Student: The target is a cyclophilin TM1367-like domain-containing protein, with this sequence: MGDRQVQISAGNLTVTATLNDLDTANQLWESLPVTGRVEIWGDEIYFSIPVAAEEELDSQETVESGTVAYWPPGSALCLFWGPTPISAPGEIRPASAVNVIGVLDCDPTLLAQVPSGATIIVEKAGG

The starting minibinder is: MKKLKKKLKKISEKLEELIKILEGIKELVDYVLETGSERFYKQAIKAAKKFQEILEEFFEEIENQ

Predicted starting complex, target first:
Amino acid sequence: MGDRQVQISAGNLTVTATLNDLDTANQLWESLPVTGRVEIWGDEIYFSIPVAAEEELDSQETVESGTVAYWPPGSALCLFWGPTPISAPGEIRPASAVNVIGVLDCDPTLLAQVPSGATIIVEKAGG
Amino acid sequence: MKKLKKKLKKISEKLEELIKILEGIKELVDYVLETGSERFYKQAIKAAKKFQEILEEFFEEIENQ
Repeated sequence: MGDRQVQISAGNLTVTATLNDLDTANQLWESLPVTGRVEIWGDEIYFSIPVAAEEELDSQETVESGTVAYWPPGSALCLFWGPTPISAPGEIRPASAVNVIGVLDCDPTLLAQVPSGATIIVEKAGG
Repeated sequence: MKKLKKKLKKISEKLEELIKILEGIKELVDYVLETGSERFYKQAIKAAKKFQEILEEFFEEIENQ
């Protein structure tokens, strides 16, 4: 299991996430720190990152609350805590399949307090 | 005047949501064009159909207000 933690600062919120060992997660790790502006899409935060990863073999069309993922069509880092506008009841559905690269270490619903347009910074934790 | 301004603000916010959905669909379609992914093509169609539903709801809200 990967023990690589990232710190996510979005508006006034600071949380951590644990990355897995997928190639996309390695690419994100090597690109840190990354920064952008929060975009909100239902119960999802996303922003573009300088990572050009292809769809992984185990990419997922639905995810769990607390998922950290990469969306290839937009080169976006995504954080989920609930349904998106295209989700059916009881599911969390990205716009299309995502590479799941990690999990938030906190109650994911804390992300609901982050306003659209806030600065988001992701960096290696501890460092 | 305040009532009209509030109504227009709600419409503007909904339009921003619709625009973001369309931008996502366009990015998805462009990705399909670049990669030839049949899986993402099917997902683009699903997203477009969902957008149609959301757009119809928007028009109903406007007509009822």

Tutor: Every structure and outcome here is predicted, and none rests on a binding measurement.

Student: What does E27N do in the opening round?

Tutor: The modelled interaction stays about the same. In the binder's first helix, E27 rests against the target's W71. Asparagine keeps that contact and adds P73, so the negative charge seems dispensable. The starting design remains the current lead.

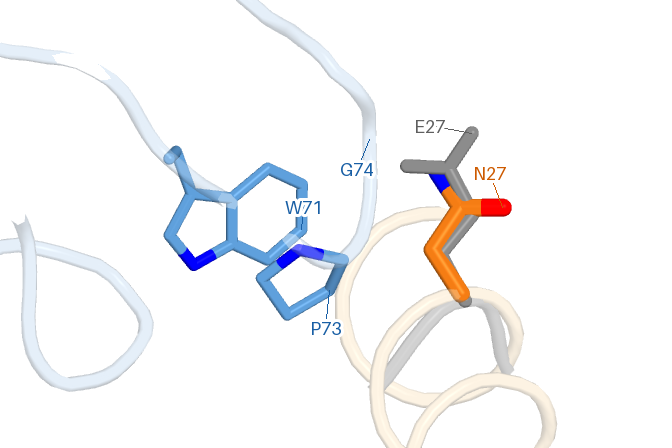
E27N beside the target's W71, P73 and G74, with the old side chain gray, the new one orange and target residues blue. These views use one predicted model apiece and draw its polar contacts as dashes; the text goes by what most predictions agree on, which may be fewer bonds.

Student: How about L28N/R39H/K46Y?

Tutor: The modelled interaction gets weaker, and no reliable pose emerges. Binder L28 lay against target S96. In the second helix, K46 sat near the target's like-charged R93, while R39 formed salt bridges with target E55 and E61 and hydrogen bonds with S59. Shorter, mostly neutral histidine would struggle to replace that arginine, but any of the three changes could be responsible.

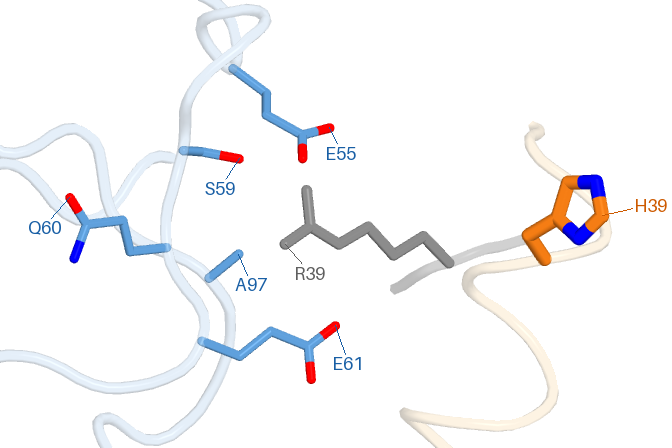
R39H overlaid on the earlier pose, near target E55, S59 and E61.

Student: And L28E by itself?

Tutor: This also weakens the modelled interaction, leaving the binder's placement uncertain. Leucine's contact with target S96 may be hard to trade for a charge in this setting, since partly burying a carboxylate is costly without good polar partners.

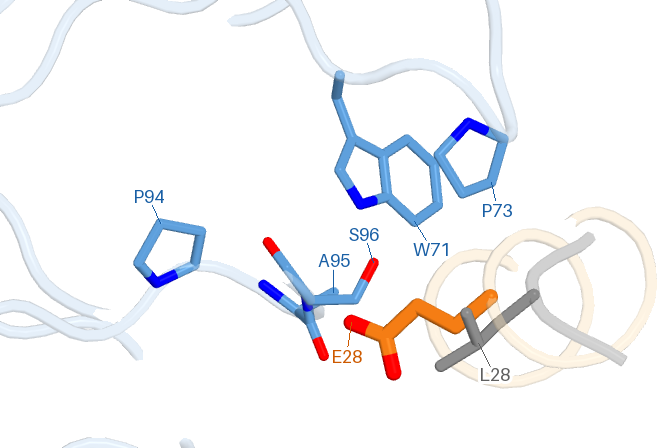
L28E superimposed on the earlier pose, with target W71, P73 and S96.

Student: What happens with G24F/L28E/A47N?

Tutor: The modelled interaction becomes far stronger, and this is now the current lead. In the first helix, G24 only grazed target W71, whereas phenylalanine nestles against the target's W41, Y46, W71 and A95. E28 lies against W71 and P73 and hydrogen-bonds to S96. In the second helix, A47 had no lasting contact, but N47 hydrogen-bonds to the backbone of target A95. Binder K20 also gains a salt bridge to target E39 and a hydrogen bond to target Y46, and binder E27 reaches P73.

Since L28E alone weakened the prediction, its effect appears to depend on its companions. A ring filling an aromatic hollow is a plausible source of the gain, but F24 and N47 cannot be credited separately.

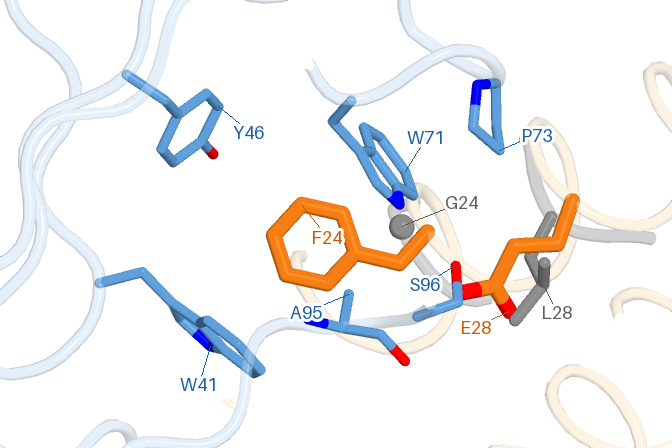
G24F and L28E among target W41, Y46, W71, P73, A95 and S96.

Student: Where does E27D/E28D/Q43M take that design?

Tutor: To a weaker modelled interaction. D27 keeps its contacts, but the shorter D28 holds only the hydrogen bond to target S96 and no longer covers W71 and P73. In the second helix, M43 still fits against target E61 and S96, but lacks glutamine's hydrogen bond to the A97 backbone. Binder K20 trades its salt bridge for a hydrogen bond to the target's I40 backbone. Any of these losses might contribute.

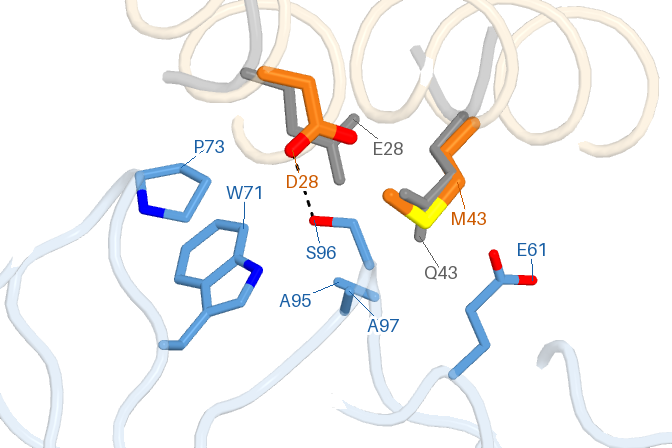
E28D and Q43M with target E61, W71, P73, S96 and A97.

Student: What about I21E/K46L/K50F?

Tutor: The modelled interaction is much weaker, with no dependable pose. Binder I21, in the first helix, brushed target W41 and I86, a greasy setting for a carboxylate. Binder K50, in the second, leaned on I86, where a rigid ring may fit poorly. Removing K46's positive charge near target R93 does not rescue the combination, and the three effects cannot be separated.

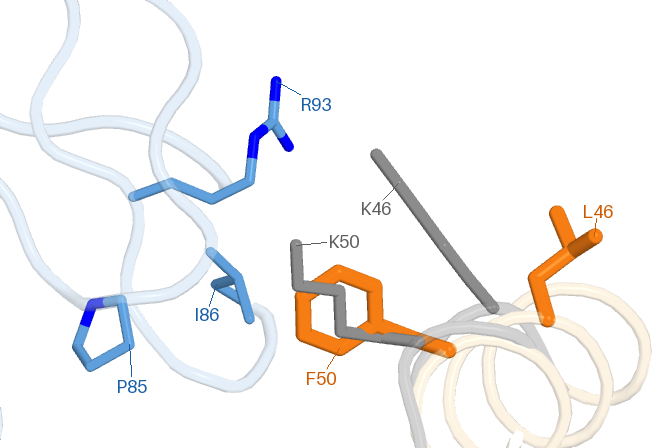
K46L and K50F placed on the earlier pose, near target P85, I86 and R93.

Student: And E27F/E28L/R39K?

Tutor: Again the modelled interaction weakens sharply, and the complex has no trustworthy arrangement. F27 puts a bulky ring beside target W71 and P73, L28 cannot make glutamate's hydrogen bond to S96, and K39 offers fewer hydrogen-bond donors to E55, S59 and E61. Which matters most is unclear.

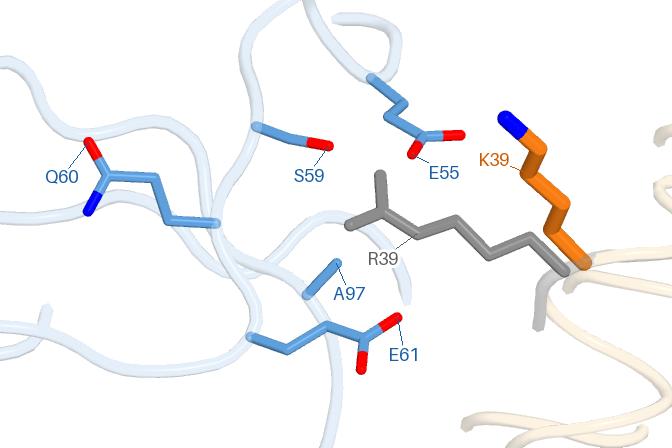
R39K laid onto the earlier pose, beside target E55, S59 and E61.

Student: What comes of I21L?

Tutor: It strengthens the modelled interaction and joins the current lead. Isoleucine only skimmed target W41 and I86, while leucine settles against both. It branches farther from the backbone, which probably places its hydrophobic tip better. Nearby, the backbone of binder E17 gains a hydrogen bond to W41, and binder K20 exchanges its hydrogen bond to target Y46 for one to the target's I40 backbone.

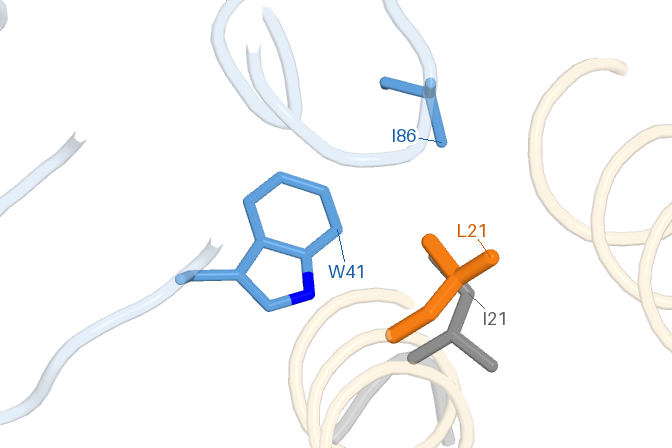
I21L next to target W41 and I86.

Student: How does R39Y fare?

Tutor: The modelled interaction gets weaker. Tyrosine hydrogen-bonds to target E61 and touches A97, but arginine's salt bridges to E55 and E61 and its hydrogen bonds to S59 are gone. Binder K46 picks up a salt bridge to E61, apparently too little compensation. This acidic patch seems to prefer a positive charge at binder position 39.

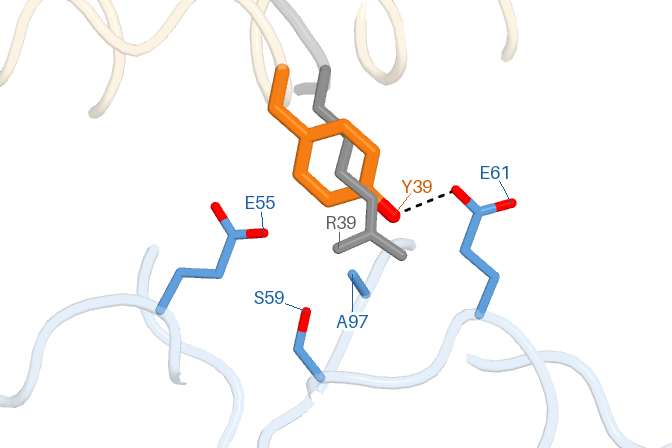
R39Y with target E55, S59, E61 and A97.

Student: And R39K on its own?

Tutor: There is no real change in the modelled interaction, so the current lead keeps arginine. Lysine loses target E61 but retains the E55 salt bridge and a hydrogen bond to S59, which seems sufficient. That suggests the large drop with E27F/E28L/R39K owed more to the other two changes, although that design lacked L21.

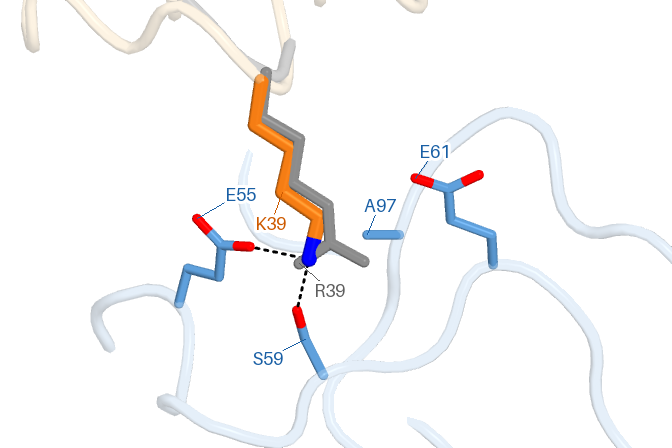
R39K facing target E55, S59, E61 and A97.

Student: What does E17D do?

Tutor: It leaves the modelled interaction about level. In the first helix, either residue touches target P85 and hydrogen-bonds to W41 through the binder's backbone, so a shorter side chain need not disturb that bond.

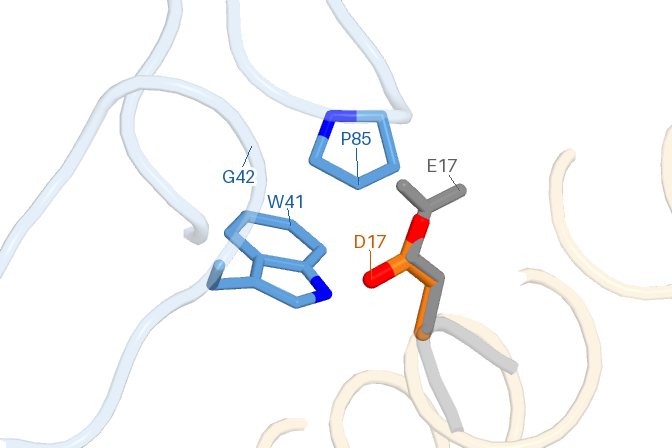
E17D near target W41, G42 and P85.

Student: What about K50E?

Tutor: A far weaker modelled interaction results, with no convincing pose. Binder K50 lay against target I86, presumably using the hydrocarbon stretch of its side chain. Glutamate shortens that stretch and brings a negative charge toward a nonpolar residue, though this one contact hardly explains so large a drop.

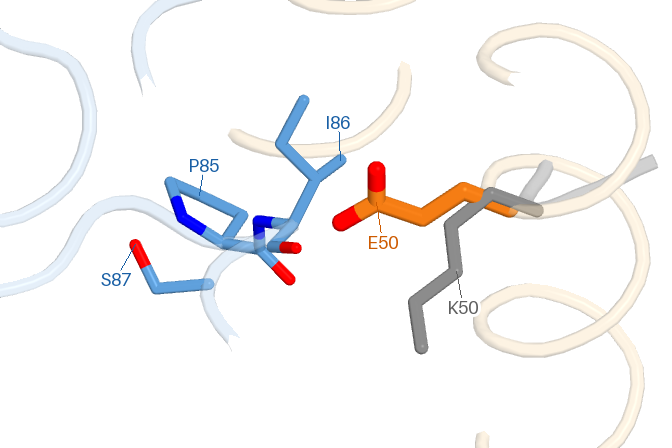
K50E overlaid on the earlier pose, near target P85, I86 and S87.

Student: And E28Q?

Tutor: The modelled interaction weakens. Glutamine keeps the contacts with target W71 and P73 and the hydrogen bond to S96, so the contacts do not account for it. Perhaps, in this design, a charged carboxylate accepts that hydrogen bond better than a neutral amide.

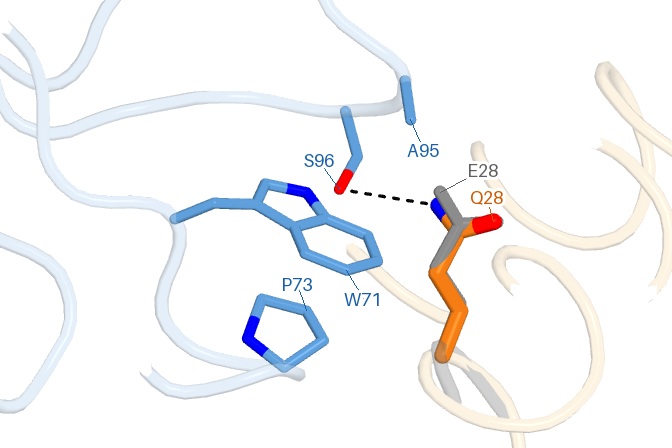
E28Q beside target W71, P73, A95 and S96.

Student: Does K6R make a difference?

Tutor: The modelled interaction is essentially unchanged. This position lies early in the binder's first helix, and neither side chain makes lasting contact with the target.

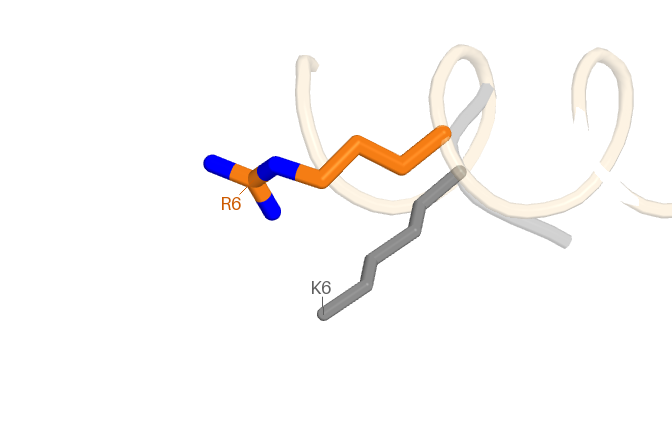
K6R, with no target residue close enough to be drawn.

Student: How does E27Q/F40Y/N47P turn out?

Tutor: It gives a weaker modelled interaction. Q27 keeps its contacts with target W71 and P73. Binder F40, in the second helix, sat among target E55, P73, S96 and A97, and tyrosine adds P72 and a hydrogen bond to the A97 backbone. P47 touches target I86 but gives up the hydrogen bond to A95, and binder L21 loses its hold on I86. Proline tends to distort helices, making it a reasonable suspect, but it is not isolated here.

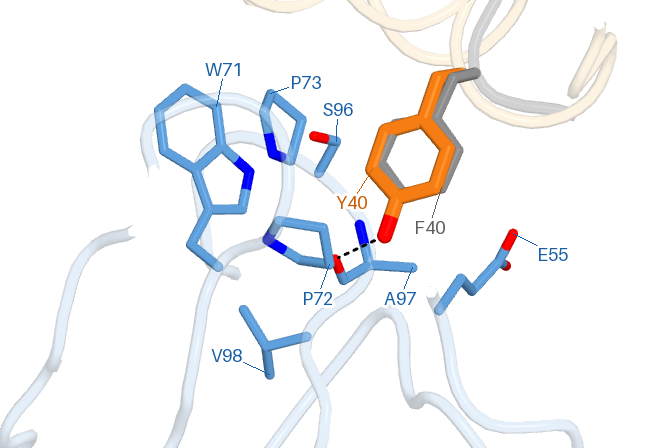
F40Y among target E55, P72, P73, S96 and A97.

Student: What about A44L?

Tutor: The modelled interaction holds steady. Neither residue at this second-helix position consistently reaches the target, so the added bulk seems to have nothing to grip. Binder E28 lies less closely against target S96, at no evident cost.

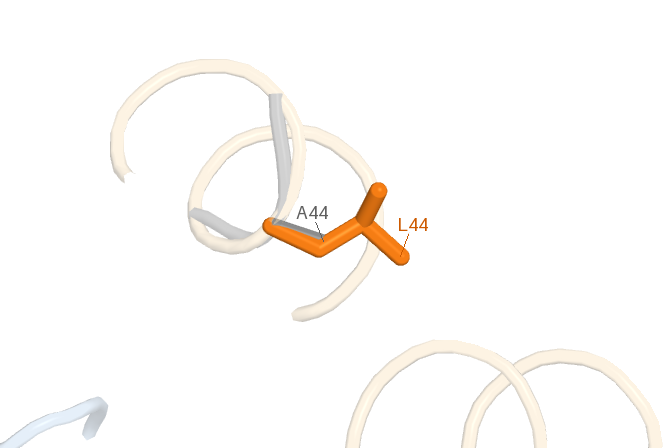
A44L, with no target residue near enough to show.

Student: What does E27N do on the current lead?

Tutor: As before, the modelled interaction hardly moves. Both side chains rest on target W71 and P73, and binder K20 gains a contact with target Y46 without clear benefit. The current lead retains E27.

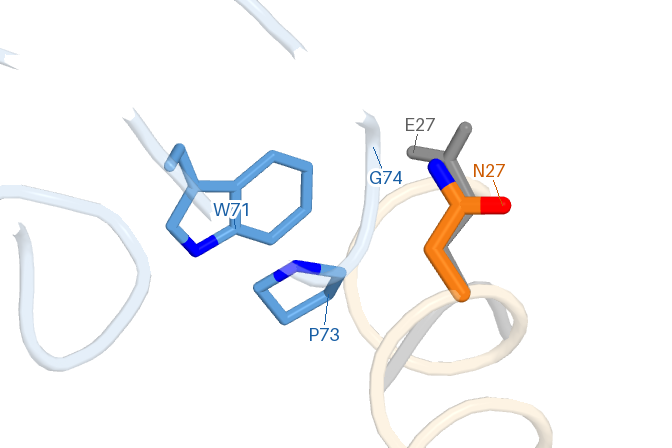
E27N alongside target W71, P73 and G74.

Student: And E17D/Q43N/K46E?

Tutor: The modelled interaction comes out about the same, so none is carried forward. D17 behaves like E17. N43 preserves glutamine's hydrogen bond to the target's A97 backbone and adds one to E61. Reversing the charge at binder position 46 removes its like-charge pairing with target R93 but creates another with E61, and binder K50 now approaches R93. Gains and losses may cancel.

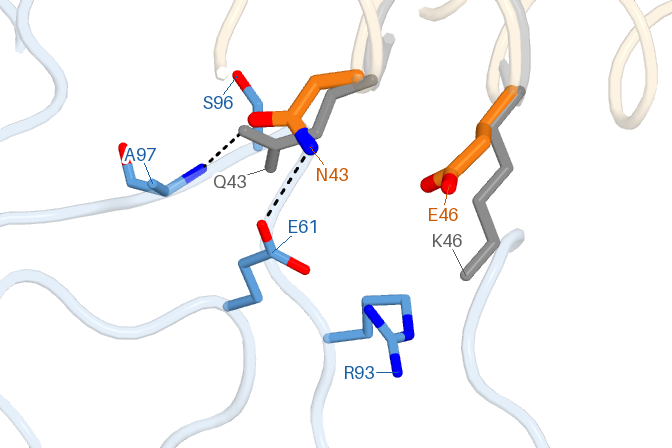
Q43N and K46E with target E61, R93, S96 and A97.

Student: Which design is best overall, and what does this target want from a binder?

Tutor: The best carries I21L/G24F/L28E/A47N. Its modelled interaction is far stronger than the starting design's, and its interface is confidently predicted.

Its sequence is: MKKLKKKLKKISEKLEELIKLLEFIKEEVDYVLETGSERFYKQAIKNAKKFQEILEEFFEEIENQ

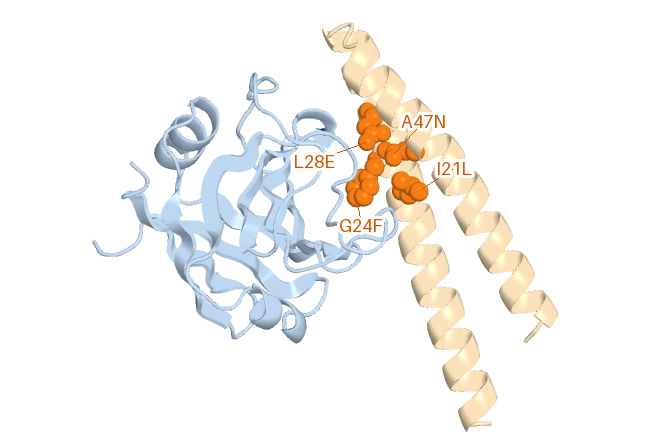
The whole final complex, with the target pale blue, the binder pale orange and side chains that differ from the start as orange spheres.

Tutor: On the binder's first helix, the predictions favor leucine at 21 against target W41 and I86, and phenylalanine at 24 among target W41, Y46, W71 and A95. With F24 and N47 present, they favor glutamate at 28, long enough to cover target W71 and P73 while hydrogen-bonding to S96. Binder K20 and Y31 add contacts with target W41 and the P72 and P73 pair, respectively, though neither was varied.

On the second helix, they favor arginine or lysine at 39 for the target's acidic patch around E55, and lysine at 50 against I86. The best design also has an aromatic ring at 40, and amides at 43 and 47 that hydrogen-bond to the target's A97 and A95 backbone, although no single change isolates their worth. Binder positions 6, 17, 27 and 44 tolerate the single changes tried.

The predictions argue against tyrosine at binder position 39, glutamate at 50 and glutamine at 28. Less certainly, since they appear only in combinations, they also discourage a charge at 21, aspartate at 28 and proline at 47.